# Fitting a nanobody to an HTH cro/C1-type domain

A surface of helices and loops poses a mixed chemical problem: exposed backbone and charged groups need partners when they give up water, while nonpolar side chains nearby need close packing. Here that surface belongs to an HTH cro/C1-type domain-containing protein from Bacillota, and the binder is a nanobody. All structures, and every gain, loss or unchanged result, are computed rather than measured.

Target: MTDTLEIKKIIRMKGFTLDTLSKKIGISRTSLSYKINNIVEFNAQEIKHIQKILELSNEQRDHIFFAEAVDK

Starting nanobody: QVQLVESGGGLVQAGGSLRLSCAASGSVSSDSQTGWYRQAPGKQRELVATILSDGEIFYADSVKGRFTISRDNAKNTVYLQMNSLKPEDTAVYYCRHSQRRRGLYSTYWGQGTQVTVSS

Here is the predicted structure of the unmutated complex.
């Protein structure tokens, strides 16, 4: 699960839009919107690519893309 | 803990209509998104429709104009009105409920309800 609010904040801070970021990743804007909103999942290649483009630390990547509660 | 109760599936002729319900109970959060996914035999589970916590609605292209998702917050229930049904809509329909607490998500799935559309 992706932290939707946090990743949207970082995208904006780095000067991207959903349109410009989706083009750099190689997916449609609609697909990116679906994945950010947890409608479908990011794959590992997409996570690595976003980490590089947005200059995320490994800690930030894990916080953003693995935002699951441990206890159910 | 959240429990989901799905209802409204069944057998219907092509061109017909069905209404699915997904009622959530237990520790339900208002910061939640609820929707419907379907899986036909031999295919991957796919989005049908979902409502995000802010009320934004997404539909799969294959159902736009035929299906309508709605939410009754007083009943913690999400409905899927399925009109103009086609044989390719035949699948098990799953309710998915995802809610956020302290920045962390928990996701729940219904047991699934069979929808069969005969030609």
């Amino acid at each position: 699960m992706t932290d939707t609010l946090e990743i949207k904040k970082i995208i904006r801070m780095k000067g991207f839009t959903l349109d410009t970021l989706s083009k750099k990743i190689g997916i449609s804007r609609t697909s990116l919107s679906y994945k950010i909103n947890n409608i479908v999942e990011f794959n590992a290649q997409e996570i690595k690519h976003i980490q590089k483009i947005l200059e995320l630390s490994n800690e930030q990547r894990d916080h953003i893309f693995f935002a699951e509660a441990v206890d159910k | 803990q959240v429990q989901l109760v799905e209802s409204g599936g069944g057998l219907v002729q092509a061109g017909g209509s069905l209404r699915l319900s997904c009622a959530a109970s237990g520790s339900v959060s208002s910061d939640s998104q609820t929707g419907w996914y379907r899986q036909a035999p031999g295919k991957q589970r796919e989005l049908v429709a979902t409502i995000l916590s802010d009320g934004e609605i997404f539909y799969a292209d294959s159902v736009k104009g035929r299906f309508t998702i709605s939410r009754d917050n007083a009943k913690n229930t999400v409905y899927l009105q399925m009109n103009s049904l086609k044989p390719e809509d035949t699948a098990v329909y799953y309710c998915r409920h995802s809610q956020r607490r302290r920045g962390l998500y928990s996701t729940y799935w219904g047991q699934g309800t069979q929808v069969t559309v005969s030609s």

Numbering runs sequentially along each chain, with no antibody scheme. The binder's CDR2 and neighboring framework start against target Tyr34, Asn37 and Ile39, while CDR3 reaches the target's N-terminus and its Ala67–Ala69 loop. Each trial edits the baseline, meaning the best nanobody so far.

## Trial 1: Arg96Gly+Arg100Pro+Tyr105Ser

In CDR3, Arg96 hydrogen-bonds to the backbone of target Asn38, and Arg100 forms a salt bridge with target Asp3. Binder Tyr105 rests against target Met1 and Ala67 and pairs backbone to backbone with Ala67 and Ala69.

The predicted loss is large, and no reliable binding pose emerges. Stripping away long side chains while changing the loop's flexibility could undo its fit, but the edits cannot be judged separately.

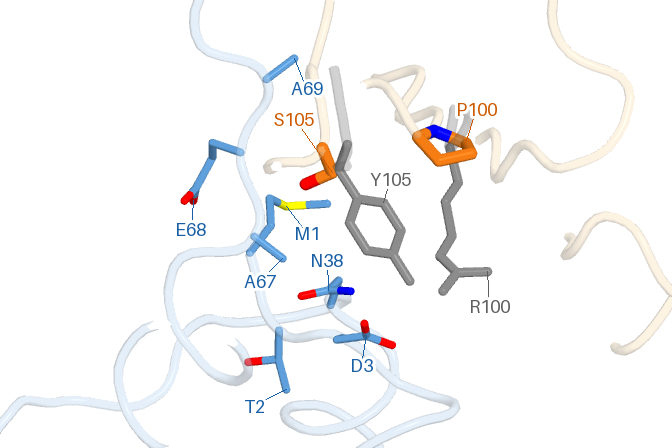
Tyr105Ser and Arg100Pro are overlaid on the earlier pose, with old side chains gray, new ones orange, and target residues including Met1, Asp3 and Ala67 blue. These views use one predicted model apiece and draw its polar contacts as dashes; the text follows the consensus of the predictions, so the two can differ.

## Trial 2: Arg96Lys

This edit keeps the positive charge facing the backbone of target Asn38 but trades guanidinium for an amine. Predicted affinity is far lower, and the complex cannot be placed with confidence. This baseline may depend on arginine's longer reach and hydrogen-bond geometry.

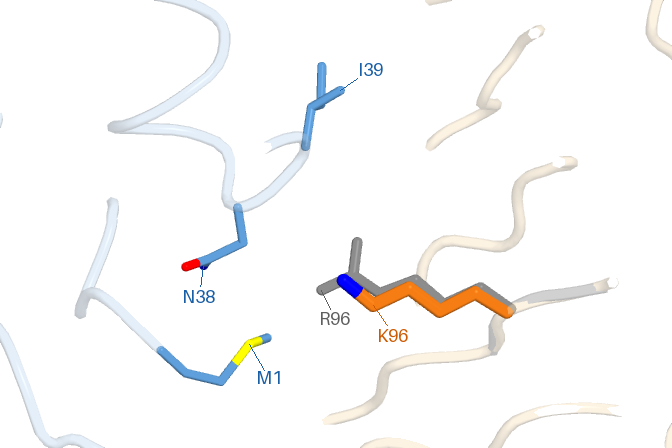
Arg96Lys is overlaid on the earlier pose beside target Met1, Asn38 and Ile39.

## Trial 3: Leu52Ala+Phe58Tyr+Arg100Lys

In CDR2, Leu52 lies against target Asn37 and Phe58 covers target Tyr34 and Ile39; in CDR3, Arg100 pairs with target Asp3. The variant is predicted to bind much more weakly, with an uncertain pose. Lost packing, an added hydroxyl or a shorter cation could each contribute.

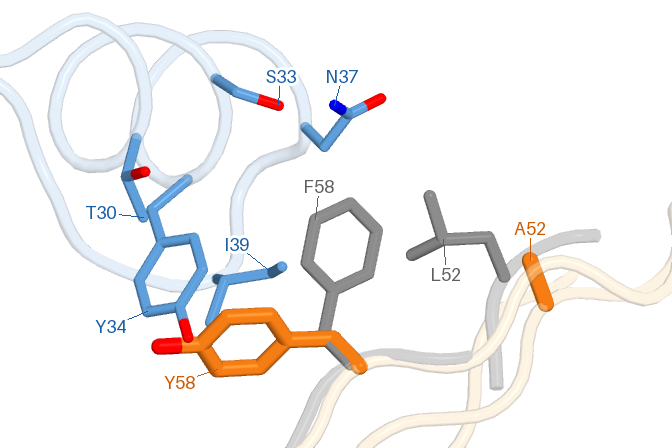
Phe58Tyr and Leu52Ala are superimposed on the earlier pose near target Tyr34, Asn37 and Ile39.

## Trial 4: Leu104Phe

Leu104 of CDR3 sits along target Ala67, Glu68 and Ala69. Phenylalanine here is computed to be strongly unfavorable. There is no trustworthy pose to inspect, though a broad, rigid ring may fit this loop less readily than leucine.

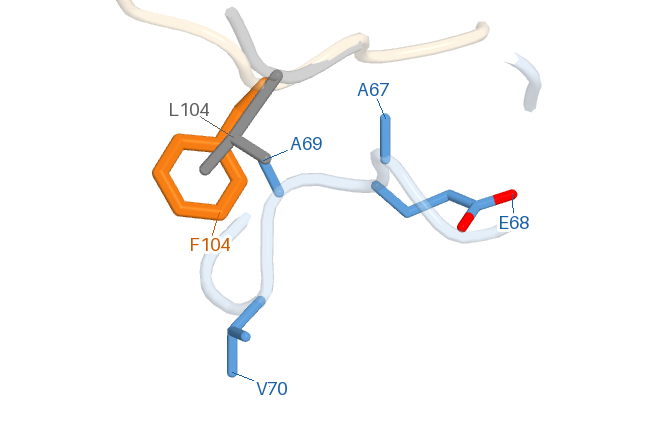
Leu104Phe is laid onto the earlier pose along target Ala67 through Val70.

## Trial 5: Asp31Ser+Phe58Ile+Thr107Asp

Asp31 in CDR1 has no persistent partner, Phe58 in CDR2 contacts target Tyr34 and Ile39, and Thr107 in CDR3 grazes target Met1. Together the edits give a predicted gain, and all three enter the baseline.

Ile58 keeps only target Tyr34, while Asp107 settles against target Met1. Elsewhere, binder Arg100 picks up target Leu5, and binder Tyr105 trades packing on target Ala67 for packing on Asp3 and a hydrogen bond to the Thr4 backbone. Framework Tyr37 loses its bond to the backbone of target Ile39. Closer engagement of the target's N-terminus may explain the gain, but no single edit can be credited.

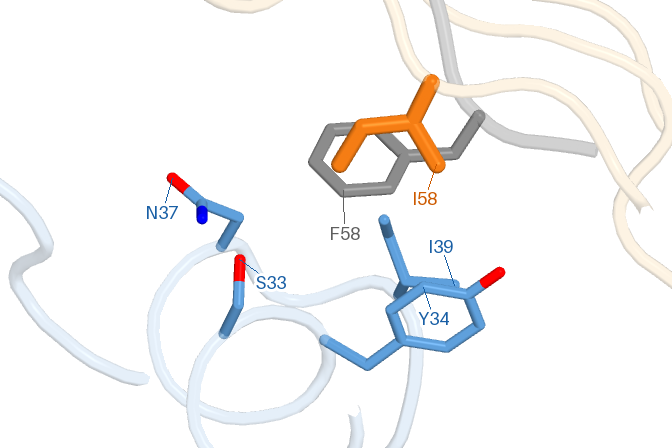
Phe58Ile is shown with target Ser33, Tyr34, Asn37 and Ile39.

## Trial 6: Arg96Tyr

A neutral aromatic replaces the arginine that bonds to the backbone of target Asn38. This is predicted to weaken binding greatly, leaving no dependable pose. Tyrosine can donate a hydrogen bond, but its stiff ring probably cannot follow arginine's path.

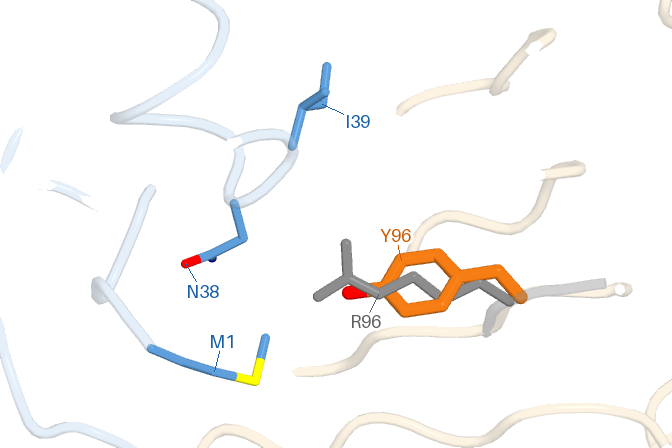
Arg96Tyr is overlaid on the earlier pose near target Met1, Asn38 and Ile39.

## Trial 7: Arg100Asn

Binder Arg100 now both pairs with target Asp3 and leans on Leu5. Asparagine brings a large predicted loss, and the binding geometry becomes uncertain. Being short and neutral, it likely supplies neither the charge for the carboxylate nor the length to reach the leucine.

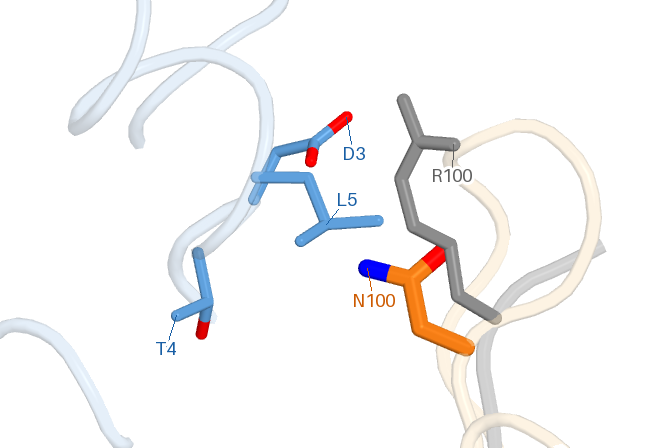
Arg100Asn is shown with target Asp3, Thr4 and Leu5.

## Trial 8: Ser53Ile

Ser53 in CDR2 makes no lasting contact with the target. With isoleucine, the nanobody is predicted to bind more tightly, and the edit is carried forward. Ile53 meets target Thr4 and Leu5, plausibly burying nonpolar helix surface that serine leaves uncovered.

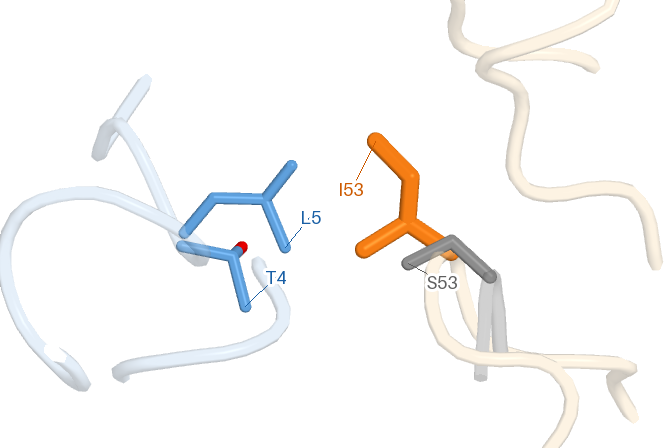
Ser53Ile is shown beside target Thr4 and Leu5.

## Trial 9: Ser98Gln+Arg100His+Gly103Tyr

Within CDR3, Ser98 brushes target Met1, Arg100 engages target Asp3 and Leu5, and Gly103 skims target Asp3 and Ala67. Predicted affinity is much lower.

His100 still touches target Asp3 but loses the salt bridge and the Leu5 contact, while Gln98 makes only glancing contacts. Tyr103 reaches target His63 and pairs with the Glu68 backbone. Binder Leu104 exchanges target Ala67 and Ala69 for Val70, and binder Tyr105 loses a hydrogen bond the baseline makes to target Asp3. Poorer pairing with that aspartate would agree with trial 7, though the rearranged loop could also contribute.

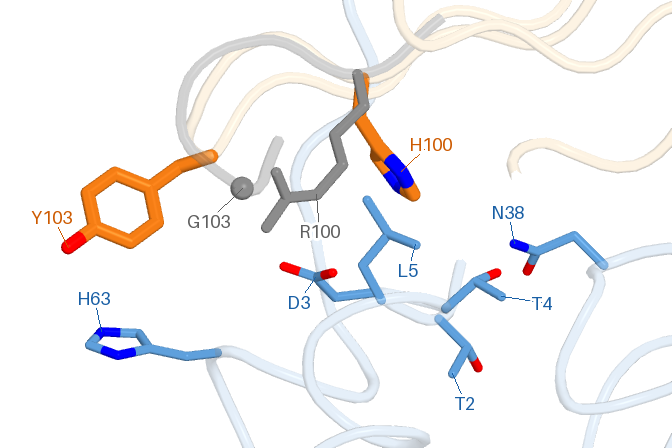
Arg100His and Gly103Tyr are shown with target residues including Asp3, Leu5 and His63.

## Trial 10: Ser98Ile

Binder Ser98, at the fringe of target Met1, now changes alone. The edit is computed to be favorable and joins the baseline. Ile98 packs against that methionine, whose nonpolar side chain likely prefers a hydrocarbon neighbor to a small hydroxyl group.

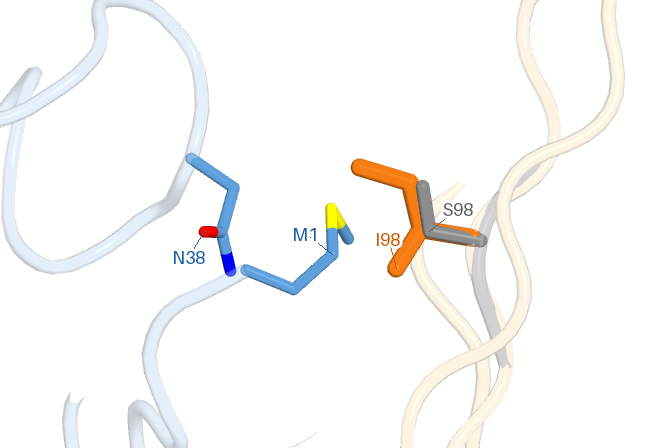
Ser98Ile is shown with target Met1 and Asn38.

## Trial 11: Asp107Asn

Binder Asp107 also lies against target Met1, and asparagine keeps its shape while removing its charge. Predicted affinity is essentially unchanged, so aspartate stays. Asn107 holds the same contact, suggesting that the charge matters little.

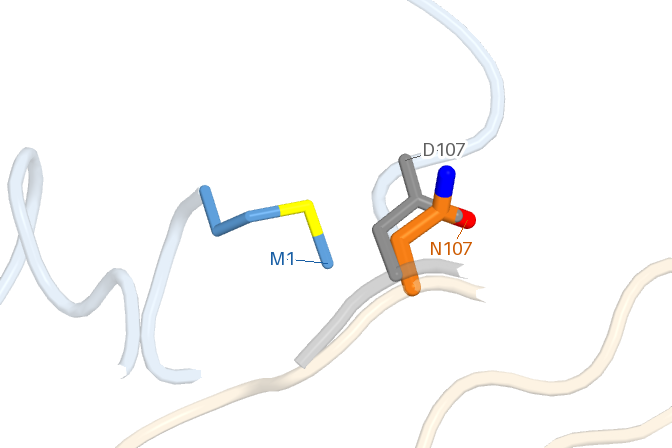
Asp107Asn is shown next to target Met1.

## Trial 12: Arg96Ile

A branched hydrocarbon replaces the binder's hydrogen-bond donor to the backbone of target Asn38. The result is a predicted loss. Ile96 has no stable contact with the target, presumably because it is too short and its side chain cannot hydrogen-bond.

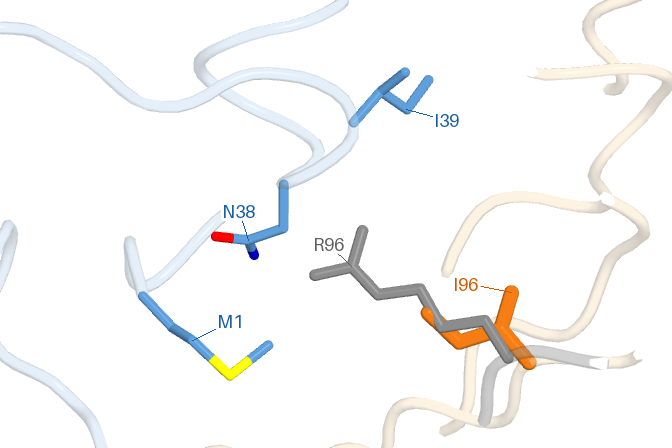
Arg96Ile is shown with target Met1, Asn38 and Ile39.

## Trial 13: Arg96Lys

Lysine is tried again on the current baseline, where Arg96 still bonds to the backbone of target Asn38. Predicted binding is about the same, and arginine is retained.

Lys96 only grazes that asparagine, so its contacts do not explain the contrast with trial 2. Perhaps the packing acquired since then steadies the complex enough to tolerate another long, flexible cation, although not isoleucine.

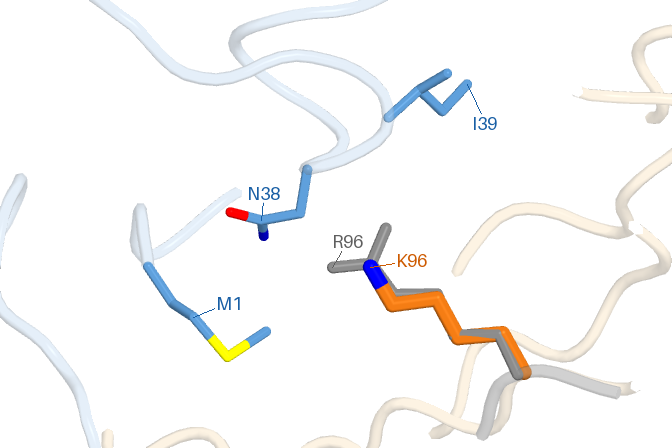
Arg96Lys is shown near target Met1, Asn38 and Ile39.

## Trial 14: Leu52Phe+Ile98Leu+Tyr105His

Binder Leu52 contacts target Asn37, and Ile98 contacts target Met1. Binder Tyr105 packs against target Met1 and Asp3 and hydrogen-bonds to Asp3 and the backbones of Thr4, Ala67 and Ala69.

The combination is predicted to weaken binding sharply and yields no credible pose. Histidine's shorter reach is a reasonable suspect, given tyrosine's network, but either hydrophobic swap could also disturb the fit.

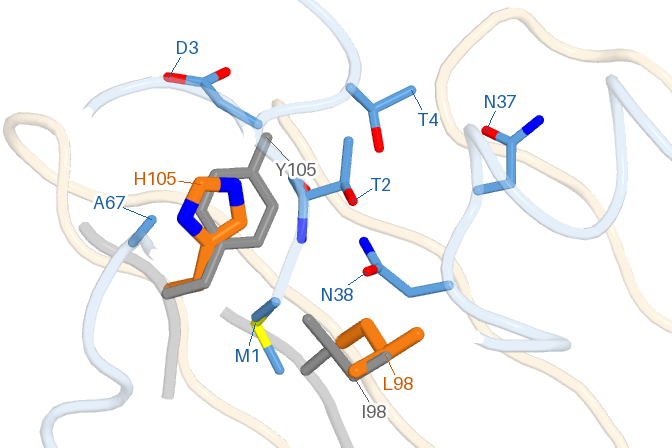
Tyr105His and Ile98Leu are overlaid on the earlier pose near target Met1, Asp3, Thr4 and Ala67.

## Trial 15: Gly103Leu+Leu104Ile+Ser106Thr

Along CDR3, Gly103 lightly touches target Asp3 and Ala67, Leu104 rests on target Ala67 and Ala69, and Ser106 just reaches target Ala69. This variant is predicted to bind more weakly.

Leu103 remains peripheral, Ile104 keeps only target Ala69, and Thr106 has no steady partner, although binder Tyr105 regains packing on target Ala67. Branching close to the backbone at binder positions 104 and 106 may suit this loop poorly, but neither edit is isolated.

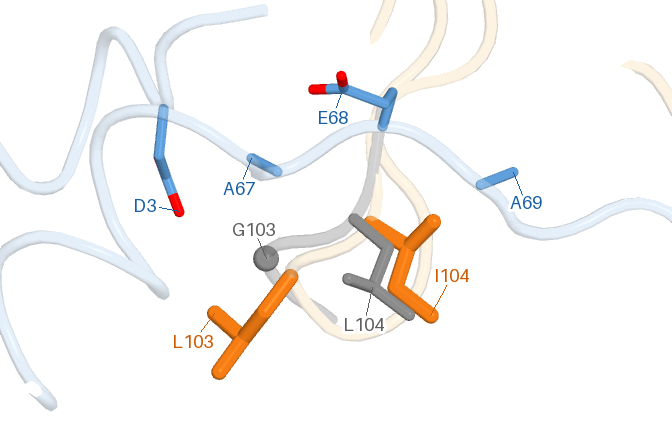
Leu104Ile and Gly103Leu are shown with target Asp3, Ala67, Glu68 and Ala69.

## Trial 16: Ile58Val

This edit trims a carbon from the CDR2 side chain lying against target Tyr34. There is no appreciable predicted change, and the baseline keeps isoleucine. Val58 still meets the ring, so the extra carbon appears dispensable.

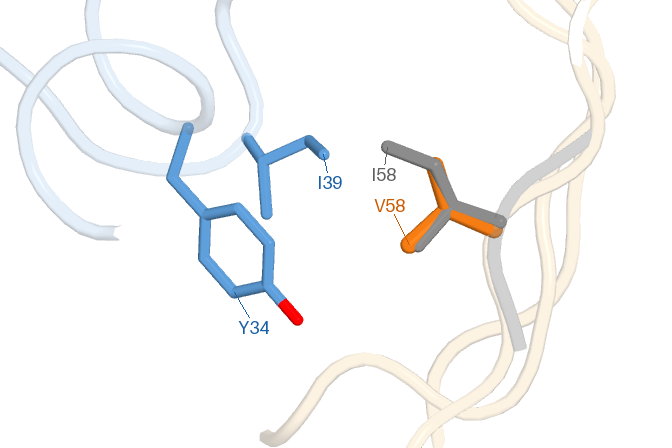
Ile58Val is shown with target Tyr34 and Ile39.

## Trial 17: Leu52Arg+Ile53Val+Asp54Glu

In CDR2, Leu52 touches target Asn37, Ile53 covers target Thr4 and Leu5, and Asp54 forms a salt bridge with target Lys8. The set is computed to be highly unfavorable.

Arg52 moves onto target Thr4, bringing its positive charge near Lys8. Val53 loses its helix contacts, and Glu54 merely brushes target Leu5. Binder Glu56 takes over the salt bridge, while binder Ile58 shifts from target Tyr34 to Asn37 and Ile39. Charge repulsion and lost packing are both plausible causes.

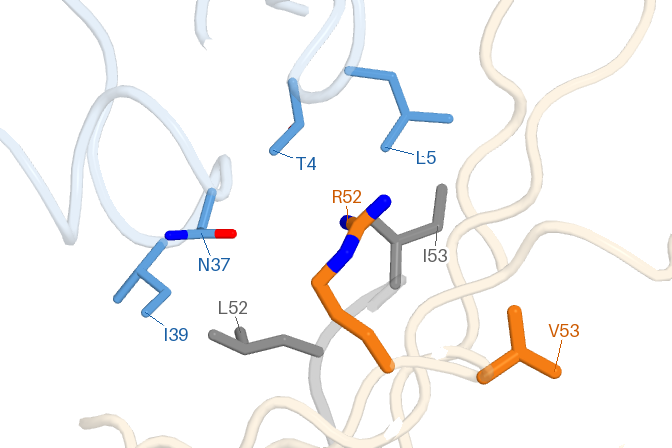
Leu52Arg and Ile53Val are shown with target Thr4, Leu5, Asn37 and Ile39.

## Asp31Ser+Ser53Ile+Phe58Ile+Ser98Ile+Thr107Asp

The best design overall carries the edits of trials 5, 8 and 10. It is predicted to bind far more tightly than the starting nanobody, and its interface is modelled with confidence.

Final nanobody: QVQLVESGGGLVQAGGSLRLSCAASGSVSSSSQTGWYRQAPGKQRELVATILIDGEIIYADSVKGRFTISRDNAKNTVYLQMNSLKPEDTAVYYCRHIQRRRGLYSDYWGQGTQVTVSS

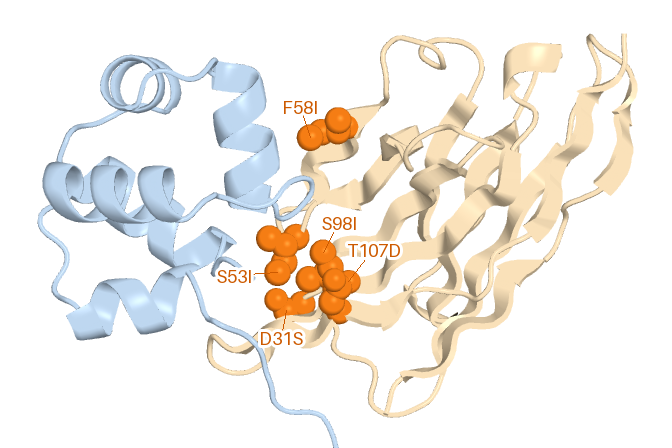
The final complex shows the target in pale blue and the binder in pale orange, with side chains that differ from the start as orange spheres.

## What this target wants from a binder

The predictions favor nonpolar cover for the target's N-terminal region. The clearest evidence comes from binder Ile53 on target Thr4 and Leu5, and binder Ile98 on target Met1, each introduced alone.

They also favor long cations in CDR3: Arg100 for target Asp3, and Arg96 for the backbone of target Asn38, with lysine tolerated at 96 only in the later baseline. Binder Leu104 suits the target's Ala67–Ala69 loop, and binder Tyr105 links that loop to the N-terminus. In CDR2, Leu52 covers target Asn37 and Asp54 pairs with target Lys8. The case for Tyr105, Leu52 and Asp54 rests only on modelled contacts and combined edits. There is more freedom at binder position 58, which accepts isoleucine or valine, and at 107, which accepts aspartate or asparagine.

The predictions argue against tyrosine or isoleucine at binder position 96, a short neutral residue at 100, phenylalanine at 104 and, less certainly, a positive charge beside target Lys8.